# Mutating a minibinder against a YdhG-like domain

The target is a YdhG-like domain-containing protein from Anaerolineae: MTDYAVSENEQVQQFLDDLMATDIDKYEIVQQARHIMLACHPQADETIKYGGILFALDEDFGGLFVSKHHVKFDFTQGYKLDDPENLLEGSGEFRRHLKFKSEADVTEKQLRFFIEQAES

The starting design is a helical minibinder of 63 residues: SDEEDDIELFRNFVRYGEREIALFEALKRAGASEEAIQEAASNVRELKQMMKDMGGYEIYLNQ

Predicted complex (target, then binder):
């Protein structure tokens, strides 16, 4: 049983609690991704905007958005990330993302590898 | 499908954008603080960037 950190932002924690009650599979994906983000950057600021969890370091870093069939981790400056295996998705000028359909995808699509590049 | 999810998320961002634009205009008309006006404008710019990077944005805007 994984014991995820409680968010210091009450709106974020309410979002997580609601998700746990309504879609346990997406909840686990979100919490796994969030765990990695906070483990790599413990001082990351968490907020709710646009129906998702947004993370900021010095500037906006990215966010988690839940859909019916996947969870998306969006990178605000994803175009700057080193992506030697071409895992990132997105056709825009700046943003890139990863899509997770299961908890295994969080590891298999190497979320930590990309999160660790922040401020490097 | 992933495409259906992307379209749904895009539509959500459109709705958030409409709210932020309306807020921006209301704050300007009311003579609100520059800080409040700039925050609403910043949110509009952020949402436009998010939608533009998802694809389909140009099709929606050019219809």
């Amino acid at each position: 049983m994984t014991d995820y950190a409680v968010s210091e932002n009450e709106q974020v924690q309410q979002f997580l609690d609601d998700l746990m009650a309504t879609d346990i599979d997406k909840y686990e994906i979100v919490q796994q991704a969030r765990h990695i983000m906070l483990a790599c950057h413990p001082q990351a600021d968490e907020t709710i905007k646009y129906g998702g969890i947004l993370f900021a370091l010095d500037e906006d870093f990215g966010g988690l958005f839940v859909s019916k069939h996947h969870v998306k981790f969006d990178f605000t400056q994803g175009y700057k990330l080193d992506d030697p295996e071409n895992l990132l998705e997105g056709s825009g000028e700046f943003r890139r993302h990863l899509k997770f359909k299961s908890e295994a995808d969080v590891t298999e699509k190497q979320l930590r590898f990309f999160i660790e590049q922040a401020e490097s | 499908s992933d495409e259906e999810d992307d379209i749904e998320l895009f539509r959500n961002f459109v709705r958030y954008g409409e709210r932020e634009i309306a807020l921006f205009e209301a704050l300007k008309r009311a003579g609100a603080s520059e800080e409040a006006i700039q925050e609403a404008a910043s949110n509009v710019r952020e949402l436009k960037q998010m939608m533009k990077d998802m694809g389909g944005y140009e099709i929606y805007l050019n219809q």

The site spans several strands and loops of the target. Aromatic Y50 and F65 lie among the basic side chains of K49, K72, R95, K99 and K101, with a loop carrying S67, H69 and H70 and another running from G92 to R95. The binder faces this surface with its first two helices.

Each round mutates the reference, meaning the best design so far, and is compared with it. All structures and outcomes here come from computer predictions of the interface, not from measurements.

## Round 1: Position 2

D to Q at position 2 is predicted to destabilize the complex severely. In the reference, D2 of helix 1 hydrogen bonds to target H70 and forms a salt bridge with target K101. The mutant has no reliable docked position, so its contacts cannot be read. Glutamine can still hydrogen bond but is longer and uncharged, suggesting that a short acid matters here. D2 stays.

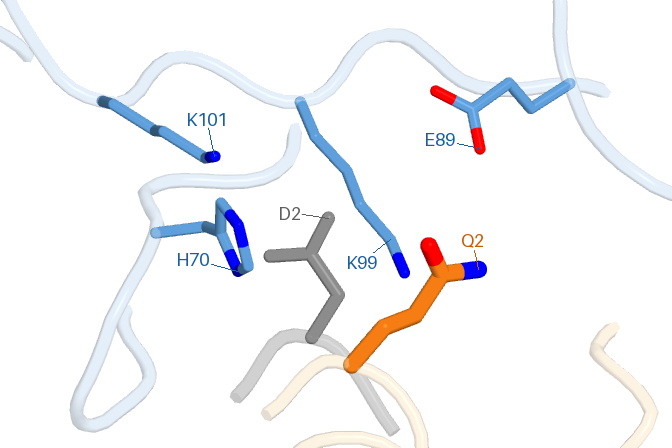
D to Q at position 2 with target H70, E89, K99 and K101; in the close-ups, the old side chain is gray, the new one orange and target residues blue. Each close-up shows one of several predicted models, with close polar atoms joined by dashes; the text counts only contacts that most of the models share.

## Round 2: Position 16

With Y to K at position 16, the design is far less likely to bind, by the model. Y16, in helix 1, rests against target Y50 and hydrogen bonds to the backbone of target G51. With lysine, the binder cannot be placed with confidence. Losing the ring and adding positive charge toward an already basic site may both contribute. The tyrosine is retained.

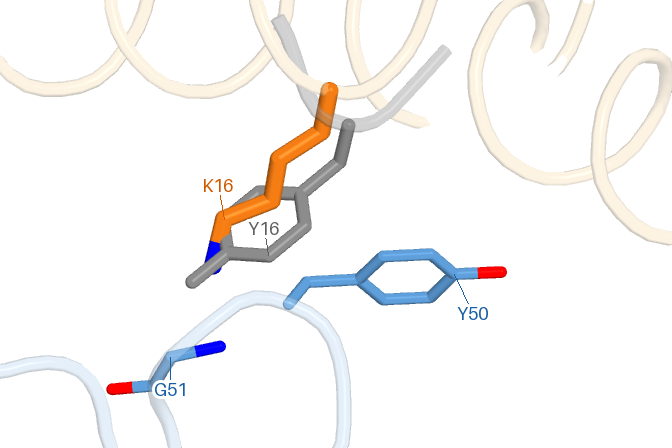
Y to K at position 16, shown with target Y50 and G51.

## Round 3: Position 12

N to S at position 12 is predicted to stabilize the complex. Neither side chain makes a lasting contact with the target from this spot in helix 1, so the contacts do not explain the gain. The S12 design becomes the reference.

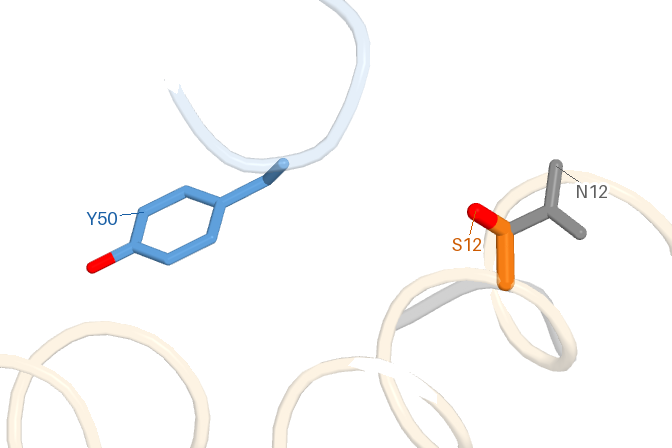
N to S at position 12, shown with target Y50.

## Round 4: Position 50

M to I at position 50 leaves predicted stability about the same. The binder's M50, in helix 2, lies against target Y50, F65 and R95. Isoleucine keeps Y50 and R95 but no longer reaches F65. The salt bridge from binder D6 to target K72 also goes, as does the hydrogen bond from binder N43 to target Y50. A shorter, branched hydrophobic side chain apparently serves despite these losses, but with no gain, M50 remains.

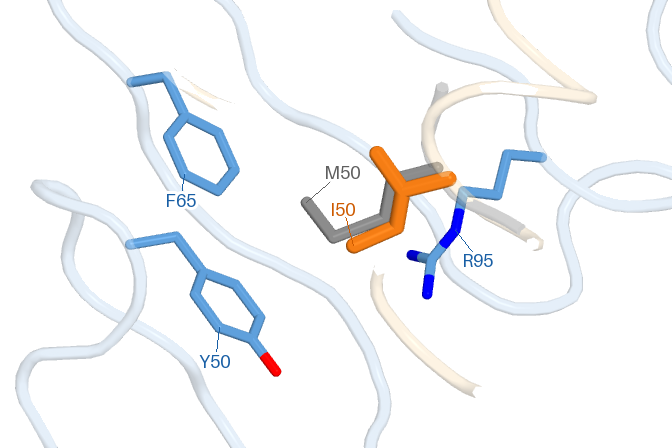
M to I at position 50, shown with target Y50, F65 and R95.

## Round 5: Position 43

N to R at position 43 makes binding less likely, by the model. From helix 2, N43 hydrogen bonds to target K49 and Y50. Arginine only grazes Y50, and binder D6 loses its salt bridge to target K72. A compact, neutral amide probably suits this spot better than a long cation beside a target lysine. The mutation is dropped.

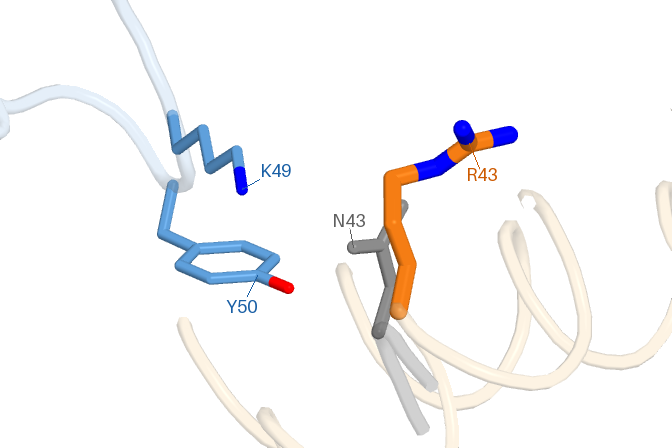
N to R at position 43, shown with target K49 and Y50.

## Round 6: Positions 46 and 53

Together, E to M at position 46 and D to S at position 53 are predicted to destabilize the complex. Both lie in helix 2. E46 forms salt bridges with target K49 and R95, and both hydrogen bonds to and leans on target Y50. Methionine offers only packing, against target Y50 and L54. D53 fits against target G92 and R95 and hydrogen bonds to the backbone of E93 and R95, whereas serine merely rests on R95.

Binder E20 gains contact with target Y50, but binder N43 and M50 lose their interactions with that ring, and binder L9 leaves target F65. Removing acids from a basic site is a plausible cause, though the cost cannot be divided between the mutations. Neither is kept.

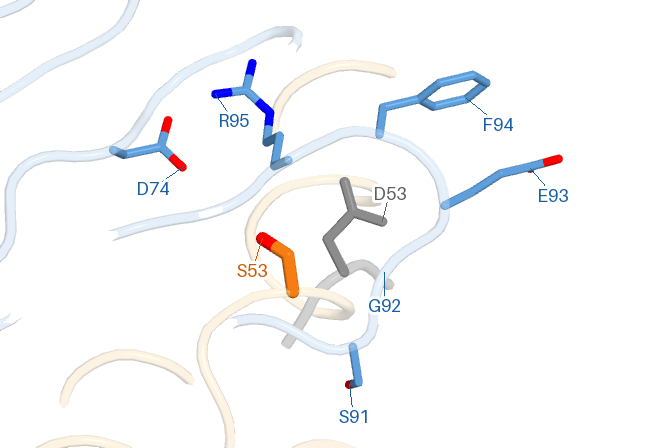
D to S at position 53, shown with target D74, S91, G92, E93, F94 and R95.

## Round 7: Positions 13 and 20

Pairing F to H at position 13 with E to Q at position 20 makes the design much less likely to bind, by the model. In helix 1 of the reference, F13 nestles against target Y50 and F65, while E20 has no persistent target contact. The double mutant finds no dependable binding arrangement. A smaller, polar ring may fit that aromatic surface poorly, but the lost charge at position 20 could also matter. The reference stands.

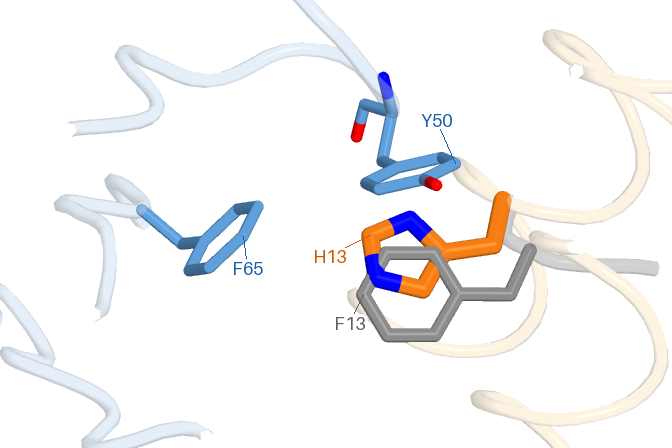
F to H at position 13, shown with target Y50 and F65.

## Round 8: Position 54

A less stable complex is predicted for M to W at position 54. M54, in the loop after helix 2, only brushes target K72. Tryptophan spreads across target F65, K72, D74 and R95 and hydrogen bonds to D74. These added contacts do not account for the result, although burying charged groups under a bulky ring might carry a cost. A larger footprint need not make a better design, and M54 stays.

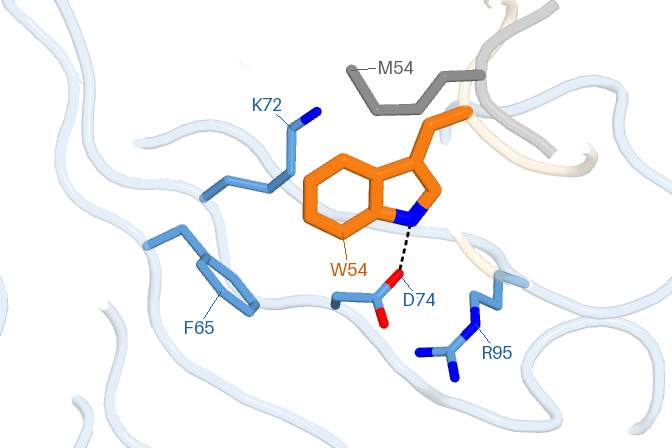
M to W at position 54, shown with target F65, K72, D74 and R95.

## Round 9: Position 5

D to Y at position 5 is predicted to destabilize the complex greatly. D5, in helix 1, tucks against target S67, H69 and H70, hydrogen bonding to the side chains and backbone of both histidines. Tyrosine holds no steady contact. Binder S1, D2 and D6 also lose their links to target H69, H70 and K72, respectively, while binder E8 comes to rest on target K68. The small carboxylate seems to anchor this end of the helix in a way the large ring cannot. D5 is retained.

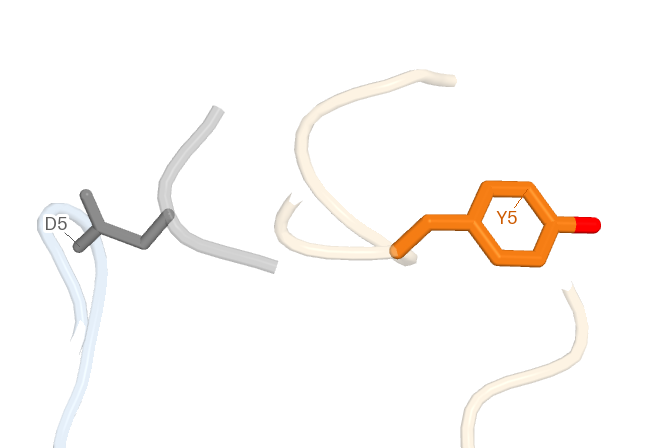
D to Y at position 5, with the old binder laid onto the new pose.

## Round 10: Position 1

By the model, S to L at position 1 lowers the likelihood of binding. At the binder's N-terminus, S1 makes a backbone hydrogen bond to target H69. Leucine scarcely meets H69, and the salt bridge from binder D6 to target K72 disappears. Even a backbone bond can depend on the side chain, perhaps here because serine favors a suitable geometry at the start of a helix. The reference keeps S1.

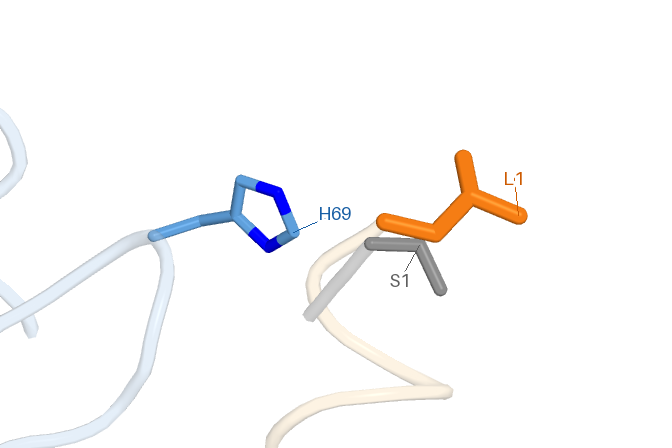
S to L at position 1, shown with target H69.

## Round 11: Positions 17 and 59

The combination of G to A at position 17 and I to E at position 59 is predicted to stabilize the complex. Position 17 is in helix 1 and position 59 in helix 3, and neither engages the target consistently, before or after. Any explanation is therefore indirect: alanine favors a helix more than glycine does, and glutamate adds negative charge to a binder facing a basic site. Neither can be credited alone, and both enter the reference.

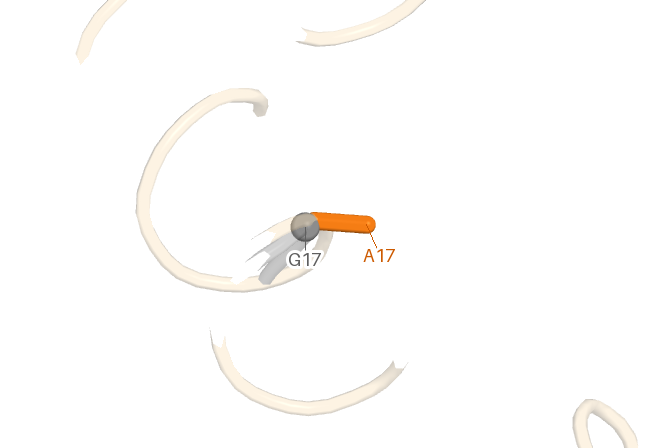
G to A at position 17, with no target residue close enough to be drawn.

## Round 12: Position 53

With D to E at position 53, binding becomes more likely, by the model. Both acids lie against target G92, F94 and R95 and hydrogen bond to the backbone of E93, F94 and R95. The differences appear nearby. Binder Q49 gives up packing against target F94 for a hydrogen bond to R95, and binder M54 gains contact with target F65 and a backbone hydrogen bond to K72. The extra methylene may let the carboxylate keep its grip while the end of helix 2 settles more favorably. E53 is carried forward.

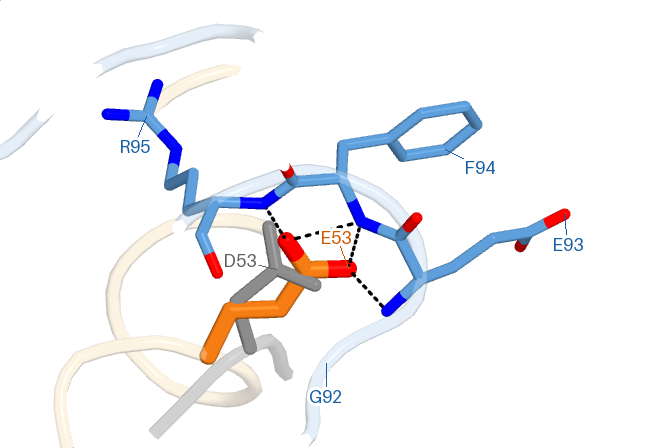
D to E at position 53, shown with target G92, E93, F94 and R95.

## Round 13: Position 53

E to H at position 53 is predicted to destabilize the complex sharply. Histidine touches only target G92 and loses all of glutamate's hydrogen bonds to the loop backbone. Binder N43, Q49 and M54 also lose interactions with target Y50, R95 and F65, respectively. Aspartate and glutamate make those backbone bonds while serine and histidine do not, suggesting that the loop's amides call for a carboxylate. E53 stays.

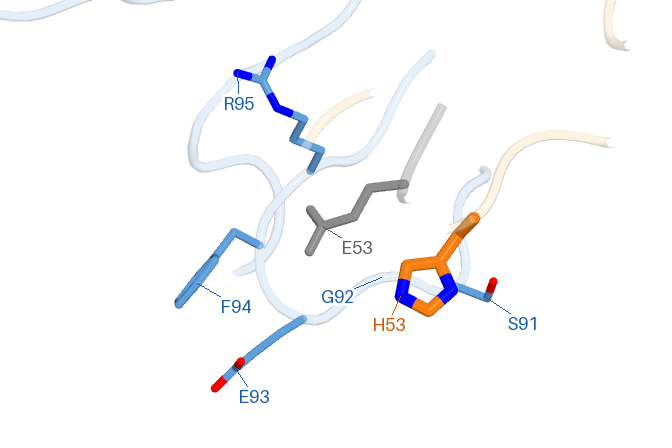
E to H at position 53, shown with target S91, G92, E93, F94 and R95.

## Round 14: Positions 4 and 54

The model finds binding far less likely with E to A at position 4 and M to R at position 54. E4, in helix 1, only skims target H69. M54 now sits against target F65 and D74, with its backbone bond to K72. The mutant yields no trustworthy docked structure. Arginine could be repelled by target K72 and R95, and losing E4 makes the binder less negative still, but their effects cannot be separated. Both mutations are discarded.

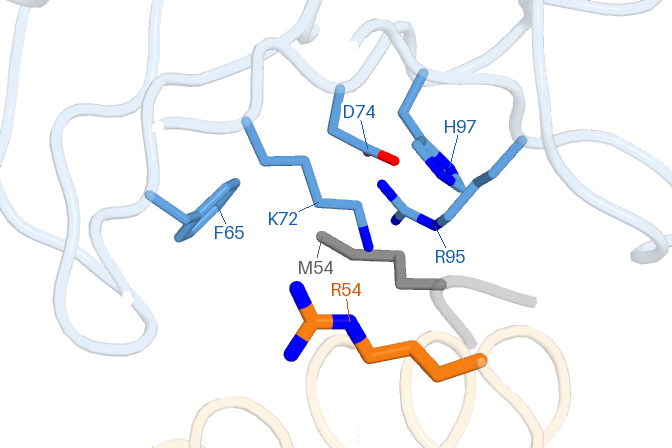
M to R at position 54, shown with target F65, K72, D74, R95 and H97.

## Round 15: Positions 47 and 50

A large loss of stability is predicted for L to Y at position 47 with M to Q at position 50. In helix 2, binder L47 and M50 both press on target Y50, and M50 also meets F65 and R95. After mutation, the binder's placement is too uncertain to give contacts. Since isoleucine is tolerated at position 50, glutamine's polarity may be the trouble, but tyrosine could equally crowd position 47. The reference is unchanged.

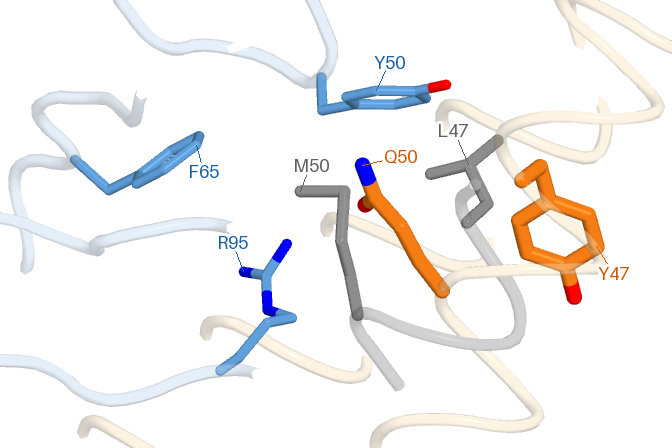
M to Q at position 50 and L to Y at position 47, shown with target Y50, F65 and R95.

## Round 16: Position 46

E to D at position 46 makes little difference to the predicted likelihood of binding. The shorter acid loses the salt bridge to target K49 but still hydrogen bonds to and rests on target Y50, and binder N43 gains packing against that ring. Both acids sit near the like charge of target D60. The salt bridge thus appears dispensable when these other contacts hold. With no clear gain, E46 remains.

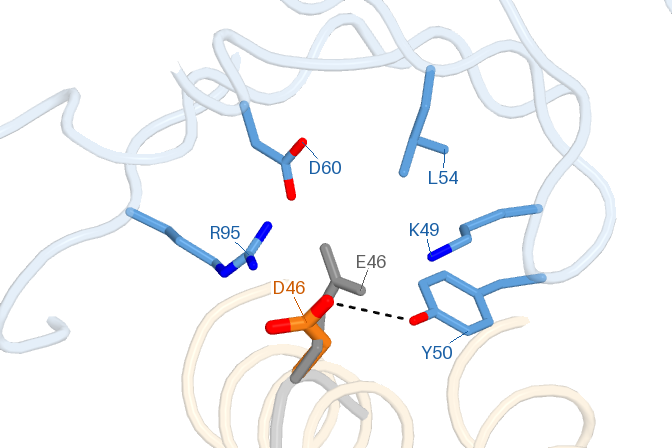
E to D at position 46, shown with target K49, Y50, L54, D60 and R95.

## The resulting design

The best design is the reference from round 12: SDEEDDIELFRSFVRYAEREIALFEALKRAGASEEAIQEAASNVRELKQMMKEMGGYEEYLNQ

It carries N to S at position 12, G to A at position 17, D to E at position 53 and I to E at position 59. Its interface is modelled with confidence, and it is predicted to be far more likely to bind than the starting design. Of these mutated positions, only 53 steadily contacts the target.

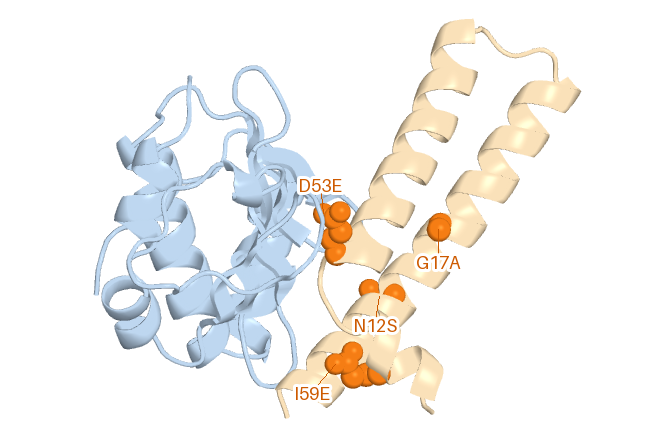
The whole final complex, with the target pale blue, the binder pale orange and the side chains that differ from the start as orange spheres.

## What this target wants from a binder

The predictions favor a hydrophobic center with acids at either end. Binder L9, F13, Y16, L47 and M50 cover the surface formed by target Y50 and F65. Tyrosine is preferred to lysine at position 16, and either methionine or isoleucine serves at position 50. Methionine at position 54 extends this patch.

At the start of helix 1, the model favors serine at position 1 and aspartates at positions 2 and 5, holding the target's H69 and H70 loop and K101. Binder D6, never mutated, pairs with target K72 and K99. In helix 2, it favors asparagine over arginine at position 43, either acid at position 46, and a carboxylate at position 53, preferably glutamate, for the backbone of target E93 to R95.

The predictions argue against adding positive charge at the interface, removing the anchoring acids, or placing bulky rings at positions 5 and 54. More polar residues in the hydrophobic center also look unfavorable, though the evidence at positions 13, 47 and 50 comes from paired mutations. Positions without steady target contact deserve attention too, since mutations there can improve the predicted complex while the main contacts stay in place.